Client: The target is holo-[acyl-carrier-protein] synthase: MKVIGIGIDVVEVDRIKSSVEEFSERFLNRVFTKSEQEYCHKQKMPELHLAARFAAKEAVAKAFGTGIGTELGWLDMEILRKESGEPEVQLRGDAKEYARQRRVKQIMVSLTHAKQYAAANAVILGT
The starting antibody Fv, with its heavy (HC) and light (LC) chains each numbered sequentially, is: VH: EVQLQQSGPELVKPGASVKISCKASGYTFTKSVMNWVKQSPEKSLEWIGEMFIKLLVVTYNQNFKAKATLTVDQSSSTAYMQLKSLTSEDSAVYYCARDTNIDITDDVFRLDVWGTGTTVTVSS VL: DIQMTQSPASLSASVGATVTITCRTSENVGNSLAWYQQRQGKSPQLLVYAASILADGVPSRFSGSGSGTQYSLKINSLQSEDVARYYCQHDSPNTVTFGGGTQLEIK

In silico complex, binder last:
């Protein structure tokens, strides 16, 4: 088991907030799964949790050495919480197949947010 | 006046790549969604994808994910589409088109401004 | 995927006539339907959005209607400048689909 890649991303919460205000559900539905939206909207300040998940998806793509769009779609990545409460990345569709071709065994993520910023990192492990 | 000015016609060889530009003027570029559309005689109009400019969120039509790459330069208010591994089936007119932007309150998709079009011809 | 069937593929009518172009969808698309006009050698132009709302600057002789899976573009008092190709378009959260188009000519 070896590290295939590492990624980090930081996003301004206000840029997420303004995109939601300007484009409403159209922006949300392009970036976040229904489950992600439902979880974030139950939180006291949804924009912080949306921003953290945005950063997490960017960090995963950076760890792969790609952008988001072709190999990894926004909706092909889902940021979930395990029963323990820790974050987990689930890949689907073309992203899942791409990870298999890259011999990925595990994707680890960590997310955080403050008043103005959200950040995430990702580590990809494989053989 | 809102305008989308596209780059000029391209004659290219099979297997090559081409990058088409779409320069926006007359509105706030970062508060918009830019779309790209292919027009060919056989398939008429086909949506290629879109980009939410502010956060660089791109979505592709599944049929174009392996063909097209959408990018932007926010400082010059210019959107780009690169097409790779060109074949004769890629010969078409390509349009950029703005999804309605700032001050939209009805949440209704519409391509209200279209670019001038860029003809790409892939030689046989 | 939603399939869009536009009919007729072409039509010809006299100046002053009323014509109707139909767009059928494989699923209910509600108000997520638009119509575009493309004159020869020009870019498409928005005519109607939300199934029935005229875009700014479009003559009132154009109208859109329909719901569910069947939509129509109607042109009253056909003018010679209405010679063009007409497209319907549907959008969903994940995709945008166009009809095959209808070529309108003057007799």
């Amino acid at each position: 088991m070896k590290v295939i890649g590492i990624g980090i991303d930081v996003v301004e919460v206000d840029r997420i907030k303004s995109s939601v205000e300007e484009f409403s559900e159209r922006f949300l539905n392009r970036v976040f799964t229904k489950s992600e939206q439902e979880y974030c909207h139950k939180q006291k300040m949804p924009e912080l949790h949306l921003a953290a998940r945005f950063a997490a998806k960017e960090a995963v793509a950076k760890a792969f050495g790609t952008g988001i769009g072709t190999e990894l779609g926004w909706l092909d990545m889902e940021i979930l919480r395990k029963e323990s409460g820790e974050p987990e990345v689930q890949l689907r569709g073309d992203a899942k197949e791409y990870a298999r071709q890259r011999r990925v065994k595990q994707i680890m993520v960590s997310l955080t947010h403050a008043k103005q910023y959200a950040a995430a990192n990702a580590v990809i492990l494989g053989t | 006046e809102v305008q989308l000015q596209q780059s000029g016609p391209e004659l290219v060889k099979p297997g090559a790549s081409v990058k088409i530009s779409c320069k926006a003027s007359g509105y706030t570029f970062t508060k918009s969604v830019m779309n790209w559309v292919k027009q060919s005689p056989e398939k008429s109009l086909e949506w290629i994808g879109e980009m939410f400019i502010k956060l660089l969120v791109v979505t592709y039509n599944q049929n174009f994910k392996a063909k097209a790459t959408l990018t932007v330069d926010q400082s010059s208010s210019t959107a780009y589409m690169q097409l790779k591994s060109l074949t004769s089936e890629d010969s078409a007119v390509y349009y950029c088109a703005r999804d309605t932007n700032i001050d939209i309150t009805d949440d209704v998709f519409r391509l209200d401004v279209w670019g001038t079009g860029t003809t790409v011809t892939v030689s046989s | 995927d939603i399939q869009m069937t536009q009919s007729p593929a072409s039509l010809s009518a006299s100046v002053g006539a009323t014509v109707t172009i139909t767009c059928r969808t494989s699923e209910n698309v509600g108000n997520s339907l638009a119509w575009y006009q493309q004159r020869q050698g020009k870019s498409p132009q928005l005519l109607v959005y939300a199934a029935s709302i005229l875009a700014d600057g479009v003559p009132s002789r154009f109208s859109g209607s329909g719901s569910g899976t069947q939509y129509s573009l109607k042109i009253n008092s056909l003018q010679s400048e209405d010679v063009a190709r007409y497209y319907c378009q549907h959008d969903s959260p994940n995709t945008v689909t166009f009809g095959g188009g209808t070529q309108l000519e003057i007799k």

Consultant: Every structure here is computed, and each effect rests on a prediction for the interface, not a measurement.

Client: What happens with alanine in place of HC Val33 and leucine in place of HC Asp99?

Consultant: The pair is expected to enhance affinity and becomes the baseline. In CDR-H3, HC Leu99 trades a salt bridge to target Arg26 for packing against that residue and Phe23, while LC Asp91 takes up the charge pairing. HC Ala33 only grazes target Phe23, where valine packed. Leucine plausibly suits this aromatic neighbour, though neither change is isolated.

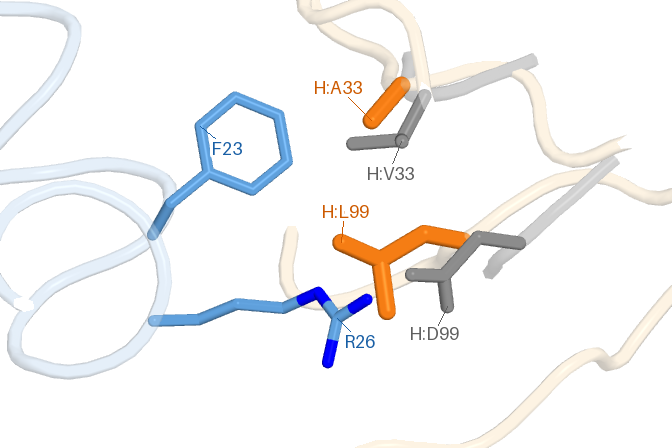
HC Leu99 and Ala33 near target Phe23 and Arg26, with old side chains gray, new ones orange and target residues blue. Dashes in these pictures mark polar contacts in a single prediction; some don't hold up in repeat predictions, and the text doesn't count them.

Client: And alanine in place of HC Leu99, with tyrosine in place of HC Ile102?

Consultant: Expect sharply reduced affinity. HC Ala99 hardly reaches target Phe23 and leaves Arg26, while HC Tyr102 finds no stable partner. Lost hydrophobic packing is a likely contributor.

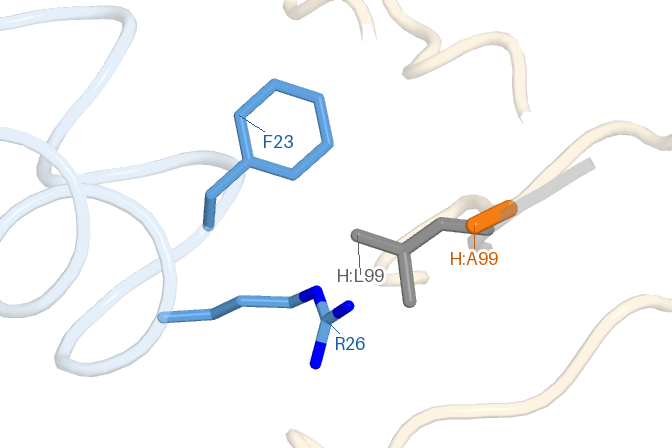
Alanine in place of HC Leu99, beside target Phe23 and Arg26.

Client: What about phenylalanine in place of HC Leu55 and threonine in place of HC Val57?

Consultant: This variant is expected to reduce affinity greatly, and has no reliable pose. In the baseline's CDR-H2, HC Leu55 nestles against target Arg15, Ile16, Phe27 and Phe54, and HC Val57 against target Val31, Phe54 and Trp74. This largely hydrophobic patch may resist added bulk or polarity.

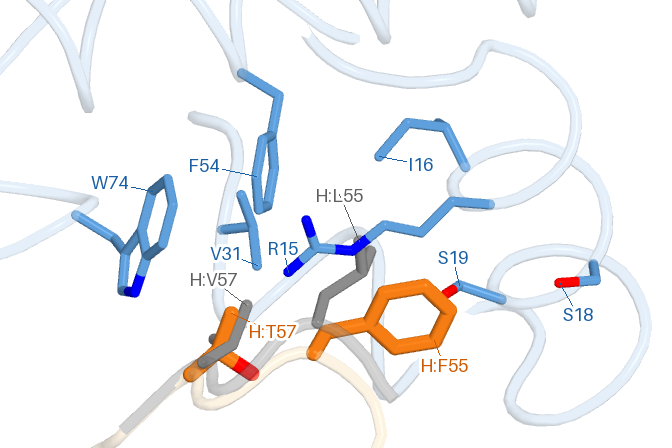
HC Phe55 and Thr57, with target residues including Ile16, Val31, Phe54 and Trp74.

Client: Glycine in place of HC Ser32?

Consultant: Predicted affinity holds level, so serine stays. Glycine makes a backbone hydrogen bond to target Glu22, but HC Lys54 loses its salt bridge there, perhaps cancelling the gain.

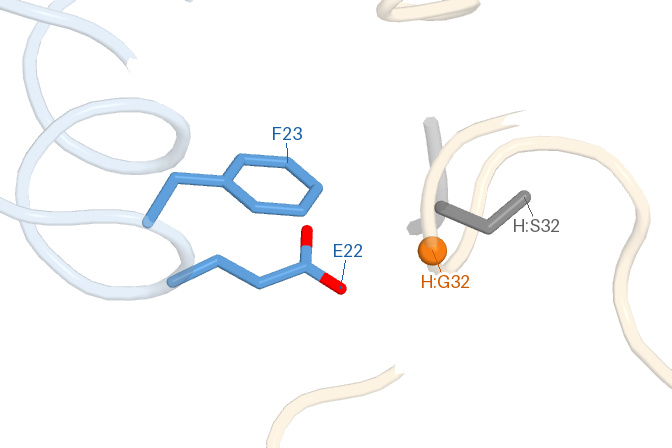
Glycine in place of HC Ser32, near target Glu22 and Phe23.

Client: Take serine in place of HC Leu55, tyrosine in place of HC Asp107 and leucine in place of HC Phe109.

Consultant: A steep reduction in affinity is expected, with no dependable pose. In the baseline, HC Asp107 hydrogen-bonds to target Ser24 and HC Phe109 rests on target Arg26. Serine seems too small and polar to stand in for HC Leu55, but any of these changes could contribute.

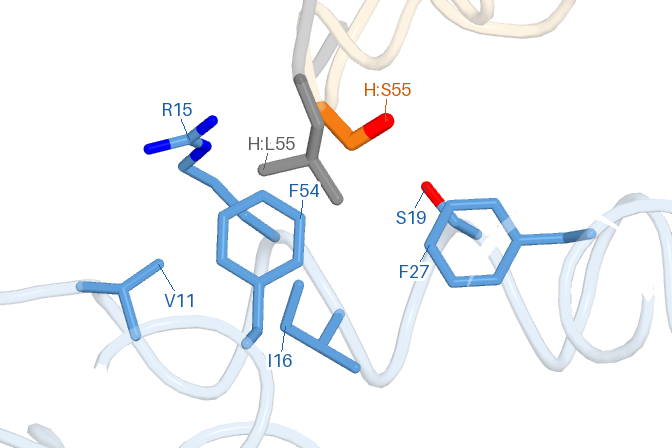
Serine in place of HC Leu55, with target residues including Arg15, Ile16, Phe27 and Phe54.

Client: How about arginine in place of HC Lys54, lysine in place of HC Ile104 and asparagine in place of HC Asp107?

Consultant: Together they are expected to enhance affinity, giving a new baseline. HC Arg54 keeps the salt bridge to target Glu22, adding packing on Arg15 and Ser18 and a backbone hydrogen bond to Arg15. HC Asn107 bonds to target Glu25 as well as Ser24, plausibly because an amide can donate to a carboxylate. HC position 104 has no lasting contact either way.

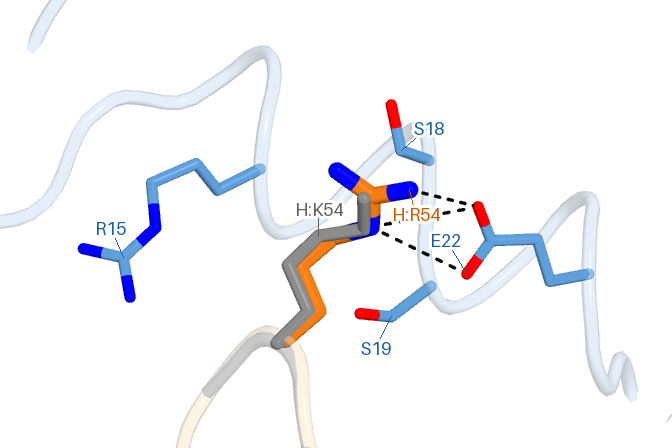
Arginine in place of HC Lys54, by target Arg15, Ser18, Ser19 and Glu22.

Client: Tryptophan in place of HC Val58?

Consultant: That is expected to reduce affinity. The ring lies against target Ile68 and Gly69, which valine only brushed, but hydrogen bonds from HC Gln62 to target Asp94 and from HC Lys65 to target Thr70 disappear, as does a salt bridge from LC Asp91 to target Arg30. The bulk may displace its surroundings.

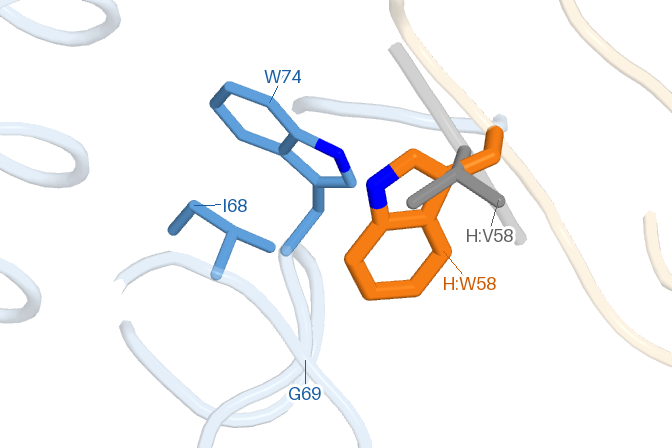
Tryptophan in place of HC Val58, near target Ile68, Gly69 and Trp74.

Client: And lysine in place of HC Arg54, isoleucine in place of HC Val58 and isoleucine in place of HC Lys104?

Consultant: Reduced affinity is the expectation. HC Lys54 still pairs with target Glu22 but no longer packs on Ser18, and both isoleucines merely skim the target. This fits a preference for arginine's broader side chain without proving it.

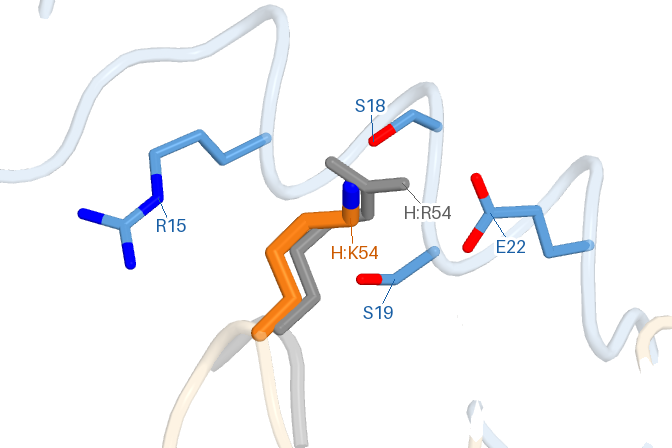
Lysine in place of HC Arg54, by target Arg15, Ser18, Ser19 and Glu22.

Client: What of tyrosine in place of HC Lys31 and asparagine in place of HC Glu50?

Consultant: They are expected to reduce affinity substantially. Neutral HC Asn50 cannot keep glutamate's salt bridges to target Arg26 and Arg30. HC Tyr31 packs on target Ser18 instead of Glu22, while HC Arg54 swaps target Glu22 for Asp14, ending up near the like-charged Arg15.

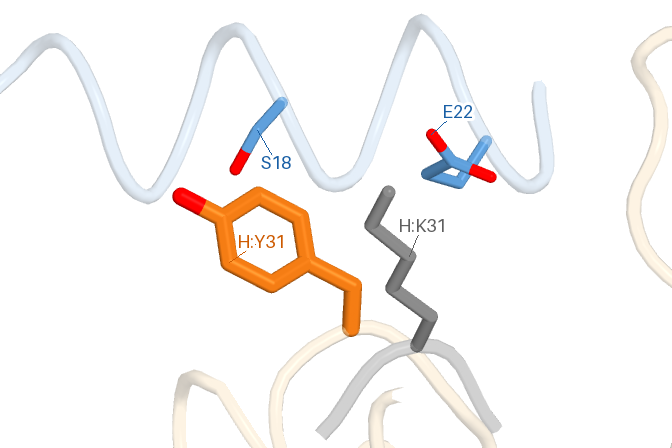
Tyrosine in place of HC Lys31, near target Ser18 and Glu22.

Client: Consider glutamine in place of HC Glu50, asparagine in place of HC Phe52 and tryptophan in place of HC Phe109.

Consultant: Here affinity is expected to fall a long way. HC Gln50 manages only a hydrogen bond to target Arg30, and HC Asn52 gives up the ring's packing against target Phe23, Arg26, Phe27 and Arg30. HC Trp109 covers more of the target, apparently without compensating.

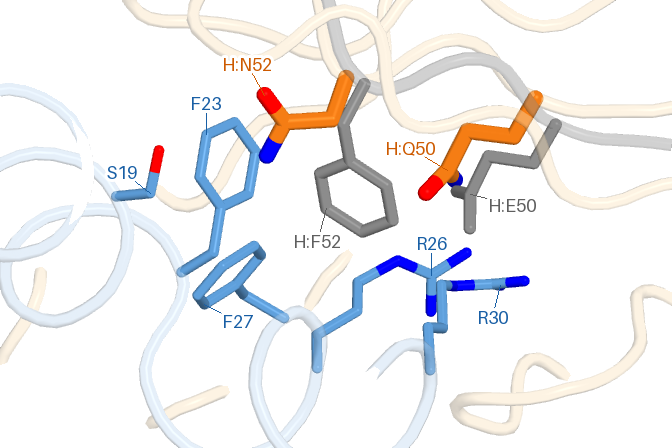
HC Asn52 and Gln50, with target residues including Phe23, Arg26, Phe27 and Arg30.

Client: Tyrosine in place of HC Phe109?

Consultant: It is expected to leave affinity about the same, and phenylalanine remains. Either ring lies on target Arg26, and the hydroxyl seems to add little.

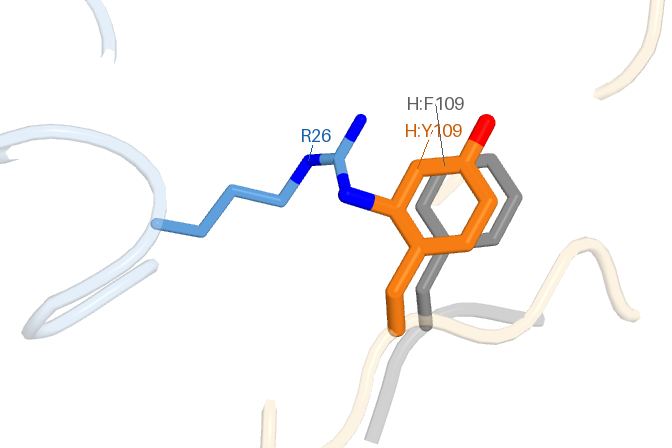
Tyrosine in place of HC Phe109, beside target Arg26.

Client: Lysine in place of HC Leu55, with arginine in place of HC Asn107?

Consultant: The prediction is for much reduced affinity, and the pose is uncertain. Lysine would bring positive charge to a hydrophobic site beside target Arg15, and arginine may disturb the hydrogen bonds to target Ser24 and Glu25. Every variant replacing HC Leu55 so far fares poorly, though always alongside other changes.

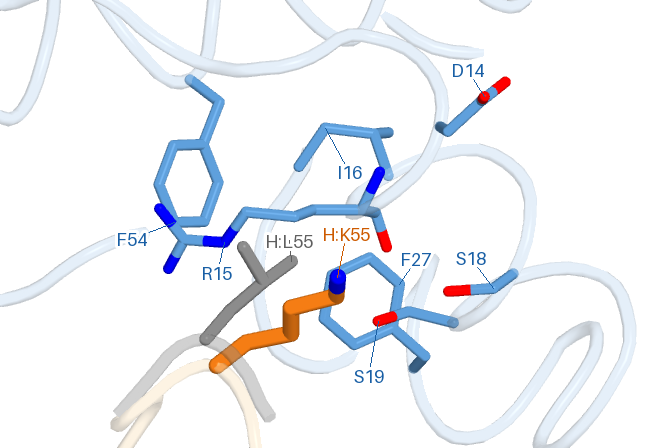
Lysine in place of HC Leu55, with target residues including Arg15, Ile16, Phe27 and Phe54.

Client: What does alanine in place of HC Glu50 do?

Consultant: It is expected to reduce affinity. Its salt bridges to target Arg26 and Arg30 vanish, along with HC Leu99's packing on target Arg26 and LC Asp91's pairing with target Arg30. This single change suggests that the acid both neutralises and positions those arginines.

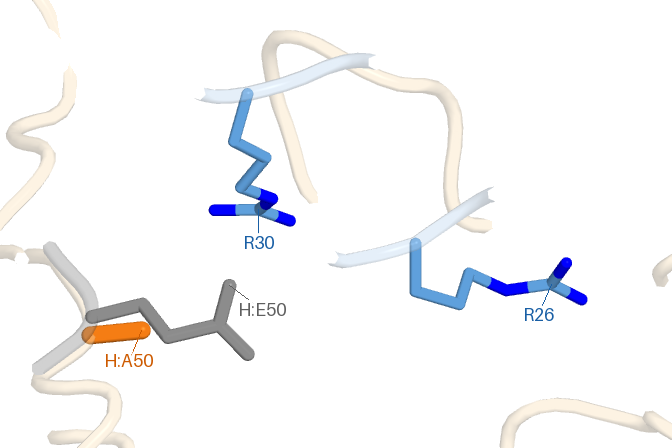
Alanine in place of HC Glu50, near target Arg26 and Arg30.

Client: Leucine in place of HC Asp106?

Consultant: Enhanced affinity is expected, and this becomes the baseline. Neither residue touches the target consistently, so direct contacts offer no explanation. Elsewhere, HC Ala33 settles on target Phe23, HC Phe109 reaches target Glu22, and HC Val58 forms a backbone hydrogen bond with target Trp74, though HC Asn107 releases target Glu25. CDR-H3 may be sitting differently.

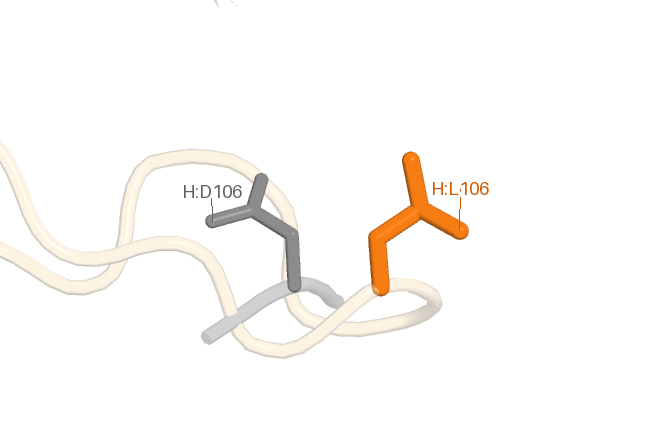
Leucine in place of HC Asp106, with no target residue near enough to draw.

Client: And serine in place of HC Lys31, with isoleucine in place of HC Val58?

Consultant: No appreciable shift in affinity is expected, so the baseline stands. HC Ser31 hydrogen-bonds to target Glu22 where lysine packed, while HC Ile58 lacks the backbone bond to target Trp74. These effects may offset each other.

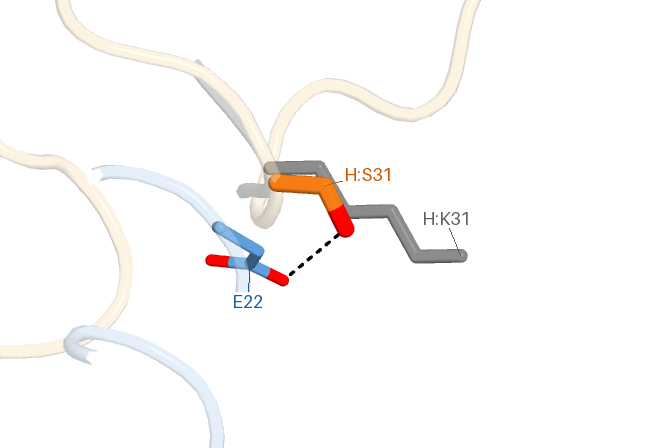
Serine in place of HC Lys31, beside target Glu22.

Client: Which design comes out best?

Consultant: The one carrying HC Ala33, Arg54, Leu99, Lys104, Leu106 and Asn107. It is expected to enhance affinity greatly over the start, with a confidently predicted interface: VH: EVQLQQSGPELVKPGASVKISCKASGYTFTKSAMNWVKQSPEKSLEWIGEMFIRLLVVTYNQNFKAKATLTVDQSSSTAYMQLKSLTSEDSAVYYCARLTNIDKTLNVFRLDVWGTGTTVTVSS VL: DIQMTQSPASLSASVGATVTITCRTSENVGNSLAWYQQRQGKSPQLLVYAASILADGVPSRFSGSGSGTQYSLKINSLQSEDVARYYCQHDSPNTVTFGGGTQLEIK

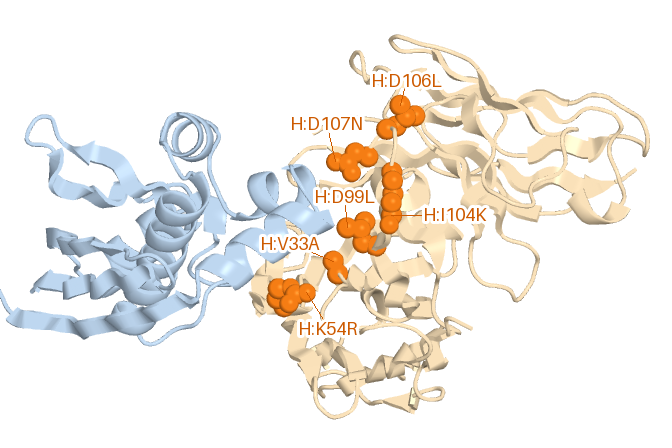
The final complex, target pale blue and binder pale orange, with side chains that differ from the start as orange spheres.

Client: So what does this target want?

Consultant: The predictions favor aliphatic HC Leu55 and Val57 on the hydrophobic patch around target Phe54, with aromatic HC Phe52 and aliphatic HC Leu99 against target Phe23 and Arg26. They favor acids at HC 50 and LC 91 facing the target's arginines, and phenylalanine or tyrosine at HC 109. HC Arg54 by target Glu22 and HC Asn107 by target Ser24 look helpful, though neither is isolated, and leucine is preferred to aspartate at HC 106. They argue against neutralising HC Glu50 or placing tryptophan at HC 58 and, on evidence from combined changes, against shrinking HC Phe52 or Leu99 or replacing HC Leu55.